Mutations in a nanobody designed against NAD(P)H-dependent oxidoreductase subunit E

The target was NAD(P)H-dependent oxidoreductase subunit E from unclassified Bacillota.

Target sequence: MSRIDLNPQEPRYLALREYTALRMDRQSQEALVYFLKQTQEIFGLVPVFAQVDASEMCDFDMKIIKALIMRFPSLQGESVTRIVKVCVGDRCKGRGSLKVLSAISESLGIGVNQISTDGKYFLKTQKCFGHCREGINVLVDSQMNHQVTLAMVDDICKKVK

Starting nanobody, numbered sequentially along the chain: QVQLQESGGGLVQAGGSLRLSCTASGRTSSIAMMGWFRQAPGKDREFVAAIIFALGTKDNAGSVKGRFTISRDNAKNTVYLQMNSLKPEDTAVYYCAALAYSSGSPKEIQVYWGQGTQVTVSS

Predicted starting complex, target first:
Amino acid sequence: MSRIDLNPQEPRYLALREYTALRMDRQSQEALVYFLKQTQEIFGLVPVFAQVDASEMCDFDMKIIKALIMRFPSLQGESVTRIVKVCVGDRCKGRGSLKVLSAISESLGIGVNQISTDGKYFLKTQKCFGHCREGINVLVDSQMNHQVTLAMVDDICKKVK
Amino acid sequence: QVQLQESGGGLVQAGGSLRLSCTASGRTSSIAMMGWFRQAPGKDREFVAAIIFALGTKDNAGSVKGRFTISRDNAKNTVYLQMNSLKPEDTAVYYCAALAYSSGSPKEIQVYWGQGTQVTVSS
């Protein structure tokens, strides 16, 4: 099956995503299951960008999203090797996290909500990791990087690639 | 632009039924979804039911499943909410909502709301 049509700007997906956000029943398993099933109808599988969107909209950890996809035999999830998240909460923005985000995006060669051309890594933002006093935070899968500076970006991205 | 006109609200005794209607006008071909939300006094607005035109599917809140049925008449750009076995807890202002694609590029989703219709269920 071709992956060339896995576009987060697909009109049916945009409608589904905005509907899910408007429904607003936090941690509702019903809303999550509906979203995942309809996403699969659109794309033929559940893309990583949709899994990340579901995690954020429904306030479920990515491990739960992946486990639920595996629980339903009819669902198939897309996989990437690495997920990179940059904190953009108000406290982190005040310390310059948007500049760090831009530097990471340039180093990885992808924008927010994009997968690298080789399918290895995905870039996203998140508002709060719970470590705001520890400087700018960048999460690579489950490994948190604290007090991230512009000087550290190339080293972090080298580990991602 | 999309305009939404609700009708069918009113006063009904517990156990009774009502049928709400919402008719869309304007750029109706851009509508991706129509549905119903409600807001009781002192409570947050909550989802009731929707038809997702772009996907051809329906969705219902668990609290109304089995009692409320949403349906669509494509020829009239109208959605209906059939409300059966009504309870005092269903008392609220019911709002029709539509999600529509913008005309520009990149496409965005715009949310439109009706003015609301009061449903009052007496015990």

All structures and outcomes described here were computed predictions, and binding was never measured.

The first mutant carried phenylalanine in place of the nanobody's Leu55, a CDR2 residue that lay against target Leu16, Gln38 and Ile42. Predicted affinity decreased sharply. No reliable pose emerged, possibly because a rigid aromatic ring fitted this site less well than leucine.

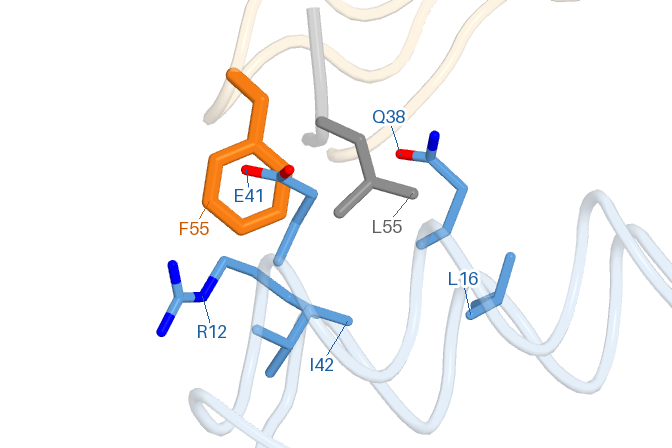
Phenylalanine (orange, new) in place of Leu55 (gray, old), with target Arg12, Leu16, Gln38, Glu41 and Ile42 in blue. In every panel, a dashed line is a polar contact in that particular model; only those that persist from model to model count as bonds in the text.

Glutamine in place of Leu55 was combined with leucines in place of Ala50 (CDR2), which touched target Tyr19, and Pro106 (CDR3), which had no lasting contact. The predicted loss was large. The binder could not be placed with confidence, and crowding at 50, polarity at 55 or a loosened CDR3 could each have been responsible.

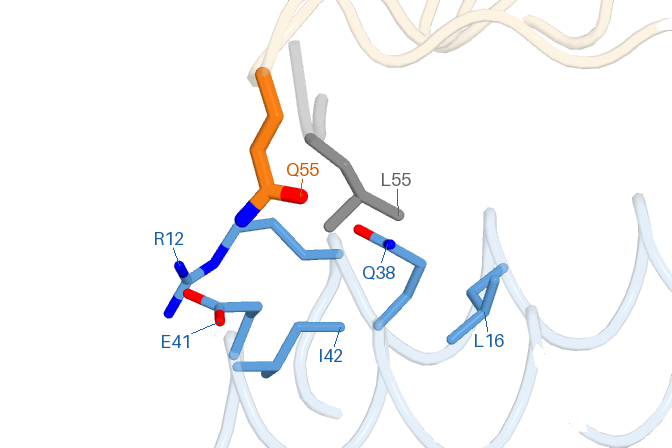
Glutamine in place of Leu55, overlaid on the earlier pose near target Leu16, Gln38 and Ile42.

Glycine in place of Ile109 removed a CDR3 side chain that rested on the target helix at Leu14, Ala15 and Glu18. The modelled interface deteriorated severely. The lack of a dependable pose suggested that this patch needed a side chain to cover it.

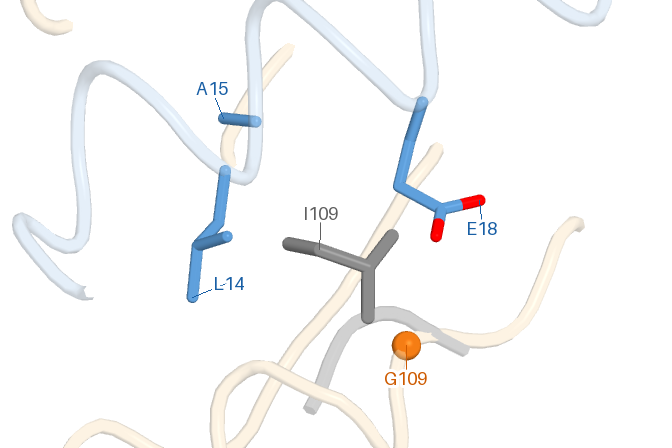
Glycine in place of Ile109, with target Leu14, Ala15 and Glu18.

The next mutant had serine in place of Lys58, threonine in place of Asp59 and valine in place of Ile109. In CDR2, Lys58 grazed target Tyr34, while Asp59 lay against target Tyr19 and Tyr34, hydrogen-bonded to Tyr19 and formed a salt bridge with Arg23. A large predicted loss followed, leaving the pose uncertain. Removal of the carboxylate was a plausible cause, though not an isolated one.

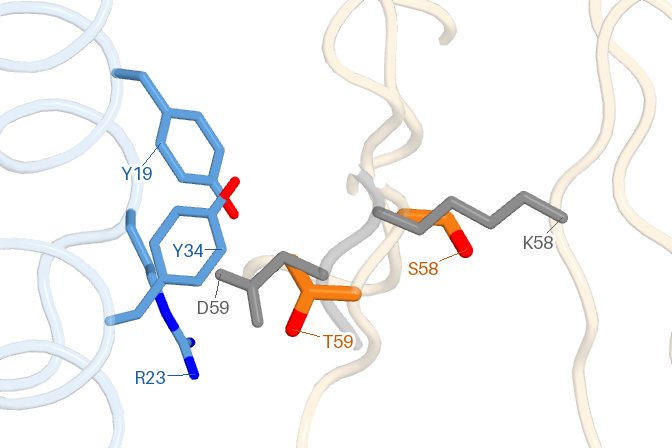
Threonine in place of Asp59 and serine in place of Lys58, overlaid on the earlier pose near target Tyr19, Arg23 and Tyr34.

Leucine was tried in place of Ile52, a CDR2 residue touching target Tyr19 and Tyr34. Predicted affinity increased, and this mutant replaced the starting design as the incumbent, the basis for further mutation. Leucine met the same tyrosines, so the contacts did not explain the gain.

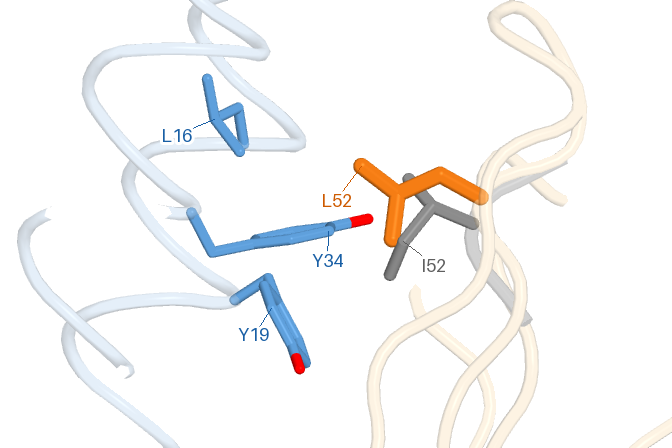
Leucine in place of Ile52, with target Leu16, Tyr19 and Tyr34.

Asparagine in place of Tyr101 was paired with tyrosine in place of Ile109. Tyr101, in CDR3, lay against target Pro11 and Ala15 and hydrogen-bonded to the Pro11 backbone. Predicted affinity was essentially unchanged, and the incumbent stayed. Asn101 made no persistent contact, whereas Tyr109 covered target Leu14, Ala15 and Glu18 as isoleucine had. Either both mutations were tolerated or one offset the other.

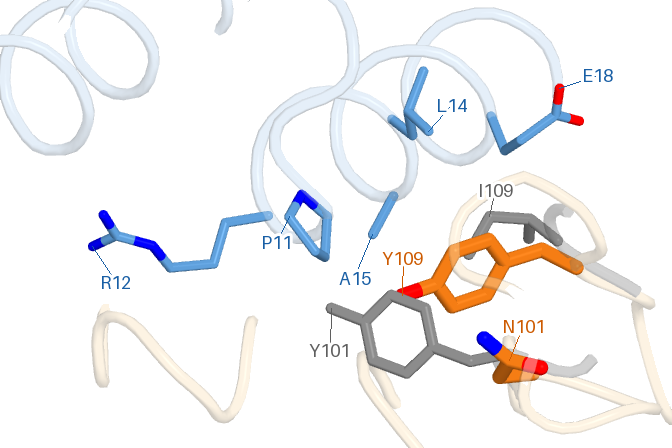
Tyrosine in place of Ile109 and asparagine in place of Tyr101, with target Pro11, Leu14, Ala15 and Glu18.

Tyrosine in place of Lys58, beside target Tyr34, came with lysine in place of Ile109, on the target helix. The modelled interface deteriorated. Tyr58 made a backbone hydrogen bond to target Tyr34, and Lys109 formed a salt bridge with target Glu18 but left Leu14 and Ala15. Binder Leu55 reached target Arg12, while Leu52, Leu99 and Tyr101 lost packing. The new polar bonds probably could not repay the lost nonpolar contact.

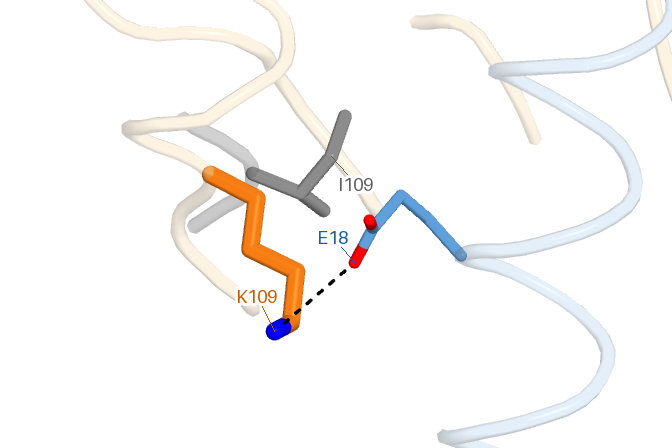
Lysine in place of Ile109 near target Glu18, with the old binder overlaid on the new pose.

Another mutant had asparagine in place of Leu55, proline in place of Leu99 and phenylalanine in place of Tyr101. Leu55 then touched target Gln38 and Ile42, and Leu99, in CDR3, touched target Glu18 and Tyr19. Predicted affinity decreased steeply, and no credible complex formed. Proline may have distorted the loop, but the lost leucines and tyrosine hydroxyl could also have mattered.

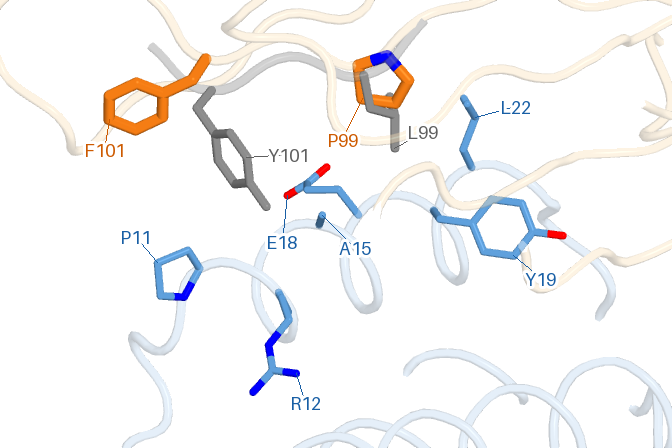
Phenylalanine in place of Tyr101 and proline in place of Leu99, overlaid on the earlier pose near target Pro11, Ala15, Glu18 and Tyr19.

Arginine in place of Lys58 and tyrosine in place of Asp59 altered the segment facing target Tyr19, Arg23 and Tyr34. The result was a large predicted loss, with no trustworthy pose. Tyrosine could not form a salt bridge with target Arg23, which offered a likely explanation.

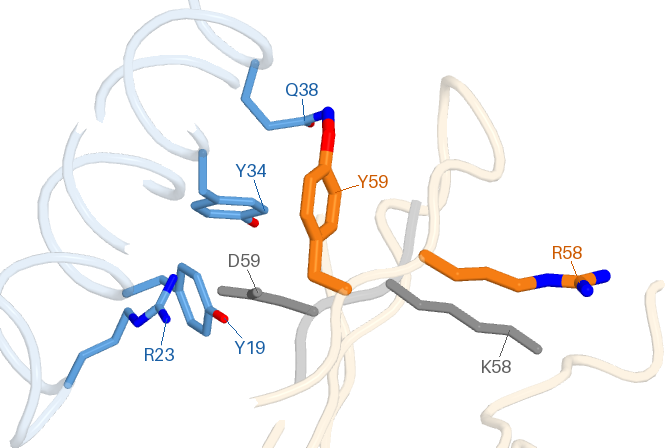
Tyrosine in place of Asp59 and arginine in place of Lys58, with target Tyr19, Arg23, Tyr34 and Gln38.

Threonine alone was put in place of Lys58, which skimmed target Tyr34. Predicted affinity held about level, and the mutation was not kept. Threonine touched the tyrosine just as lightly, suggesting that this side chain contributed little.

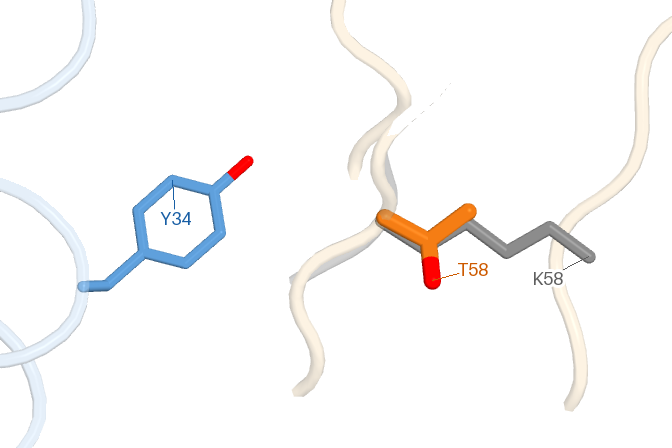
Threonine in place of Lys58, with target Tyr34.

Tyrosine in place of Asp59, the partner of target Arg23, was next joined by leucine in place of Ile109. The modelled interface deteriorated greatly, and the pose was unresolved. Because leucine preserved hydrophobic bulk, suspicion fell mainly on position 59.

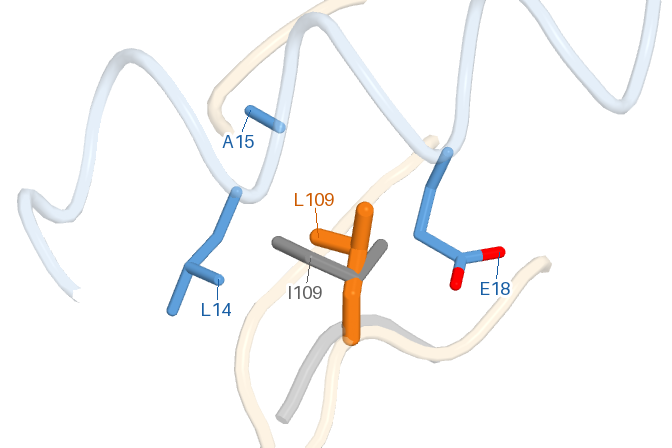
Leucine in place of Ile109, overlaid on the earlier pose near target Leu14, Ala15 and Glu18.

Tryptophans were introduced in place of Met33, a CDR1 residue against target Tyr19, and Tyr101, against target Pro11 and Ala15. Predicted affinity decreased. Trp33 touched target Tyr19 and Leu22. Trp101 touched target Pro11 and Leu14 without the backbone hydrogen bond, and binder Ile109 lost its contact with Leu14. The larger rings may have displaced useful packing.

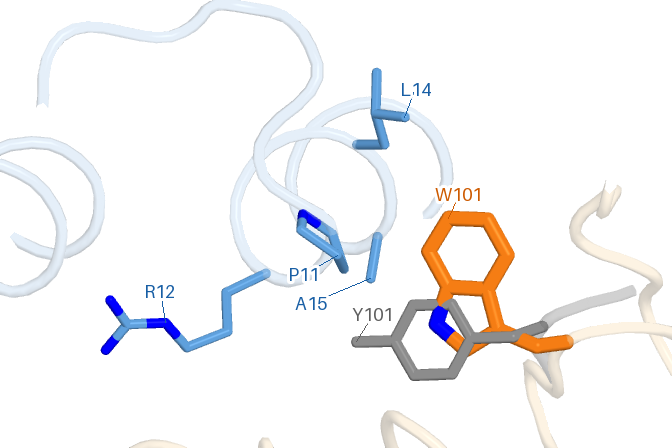
Tryptophan in place of Tyr101, with target Pro11, Arg12, Leu14 and Ala15.

Serine in place of Leu55, the neighbour of target Gln38 and Ile42, accompanied proline in place of Val111, a CDR3 residue that brushed target Leu22. This brought a predicted loss. Ser55 and Pro111 only grazed target Gln38 and Glu18, respectively, and binder Thr57 lost its hydrogen bonds to target Tyr34 and Gln38. Leucine may have steadied CDR2, although an effect of proline could not be excluded.

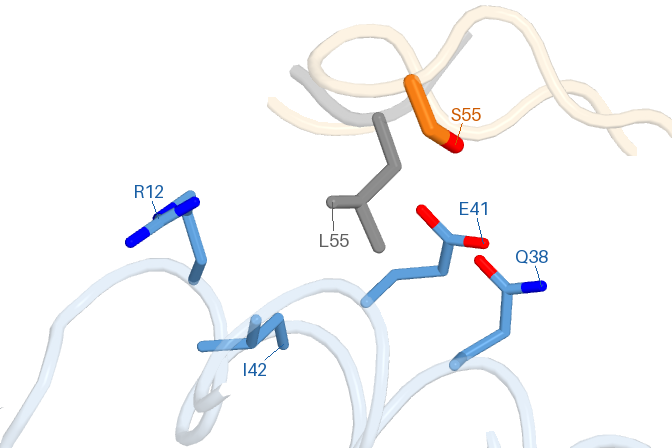
Serine in place of Leu55, with target Arg12, Gln38, Glu41 and Ile42.

Valine in place of Lys58 was combined with leucine in place of Lys107 in CDR3. These lysines made glancing contact with target Tyr34 and Leu14, respectively. The modelled interface improved, and the mutant became the incumbent. Val58 remained peripheral, while Leu107 settled against target Pro11 and Leu14. Covering that nonpolar patch seemed the likelier source of the gain, though neither mutation was tested alone and binder Leu52 lost its packing against target Tyr19 and Tyr34.

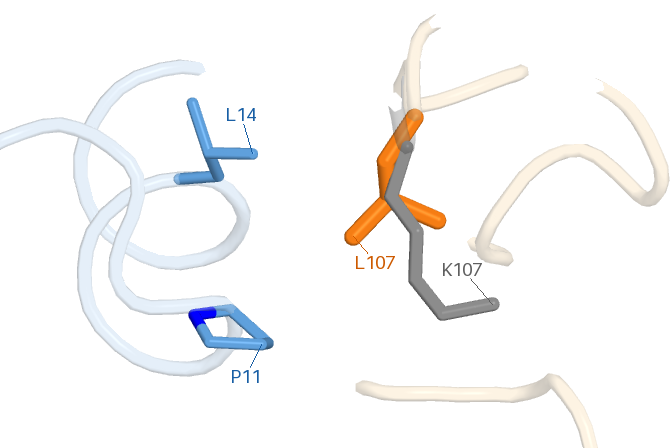
Leucine in place of Lys107, with target Pro11 and Leu14.

Glutamate in place of Asp59 lengthened the acidic side chain bonded to target Tyr19 and Arg23. Predicted affinity decreased sharply. Both bonds survived, but the carboxylate lay close to target Glu30, and binder Phe37 and Leu55 lost packing against target Arg23 and Gln38, respectively. The extra methylene probably brought like charges together, implying that length mattered as well as charge.

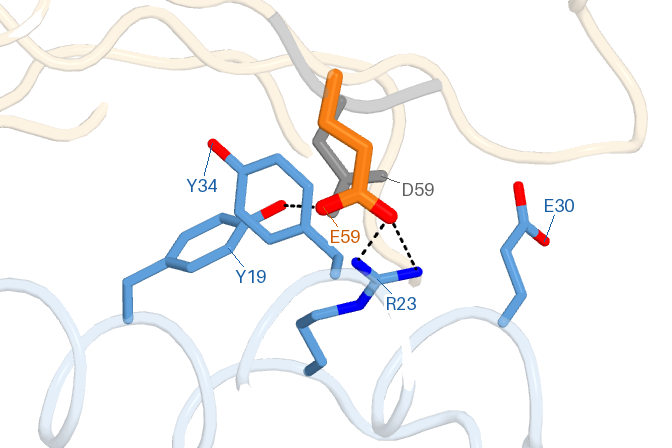
Glutamate in place of Asp59, with target Tyr19, Arg23, Glu30 and Tyr34.

A further mutant carried asparagine in place of Gly56, serine in place of Thr57 and lysine in place of Val111. In CDR2, Gly56 had no stable contact, while Thr57 hydrogen-bonded to target Tyr34 and Gln38 and leaned on the latter. Val111 by then rested on target Leu22. A predicted gain made this the incumbent. Ser57 kept the hydrogen bonds, Asn56 found no steady partner, and Lys111 skimmed target Glu18 and Leu22. Binder Leu52 gained packing against target Leu16, Tyr19 and Tyr34, while Leu55 left target Gln38. CDR2 may have seated more snugly, but no single mutation could be credited.

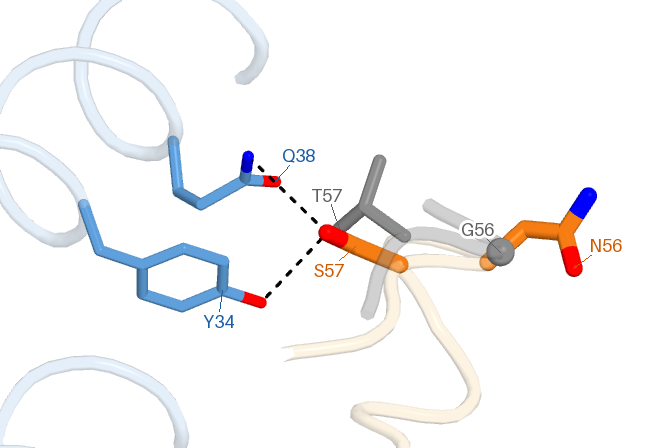
Serine in place of Thr57 and asparagine in place of Gly56, with target Tyr34 and Gln38.

That mutant was the best overall, having accumulated Leu52, Asn56, Ser57, Val58, Leu107 and Lys111. Its interface was modelled with confidence, and its predicted gain over the starting nanobody was large.

Final sequence: QVQLQESGGGLVQAGGSLRLSCTASGRTSSIAMMGWFRQAPGKDREFVAAILFALNSVDNAGSVKGRFTISRDNAKNTVYLQMNSLKPEDTAVYYCAALAYSSGSPLEIQKYWGQGTQVTVSS

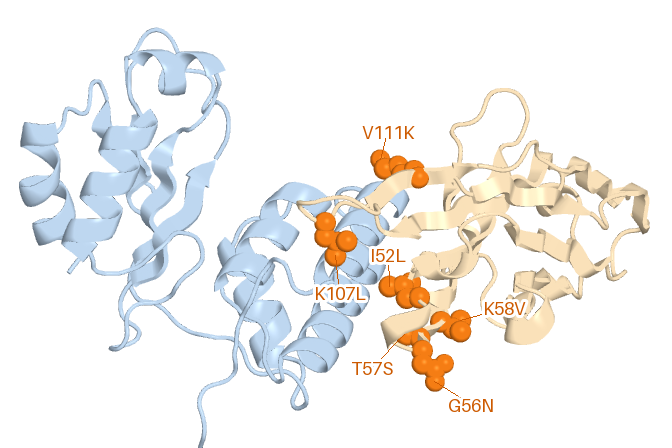
The final complex, with the target pale blue, the binder pale orange and side chains differing from the start as orange spheres.

Overall, the predictions favored a binder that covered the target's helices with nonpolar side chains around well-placed polar bonds. Target Tyr19 was surrounded by binder Met33, Phe47, Ala50, Leu52 and Leu99, with leucine preferred to isoleucine at 52. The short, acidic Asp59 engaged target Tyr19 and Arg23, and a small hydroxyl-bearing residue at 57 bonded to target Tyr34 and Gln38. Leucine at 55 suited the surface around target Ile42. In CDR3, Tyr101, Leu107 and Ile109 covered target Pro11, Leu14 and Ala15, although asparagine at 101 with tyrosine at 109 did about as well. Position 58 accepted varied side chains.

The clearest mutations to avoid, each a large predicted loss on its own, were glutamate at 59, phenylalanine at 55 and glycine at 109. On the weaker evidence of combined mutations, the predictions also disfavored neutral residues at 59, polar residues at 55, lysine at 109, proline at 99 or 111, and paired tryptophans at 33 and 101.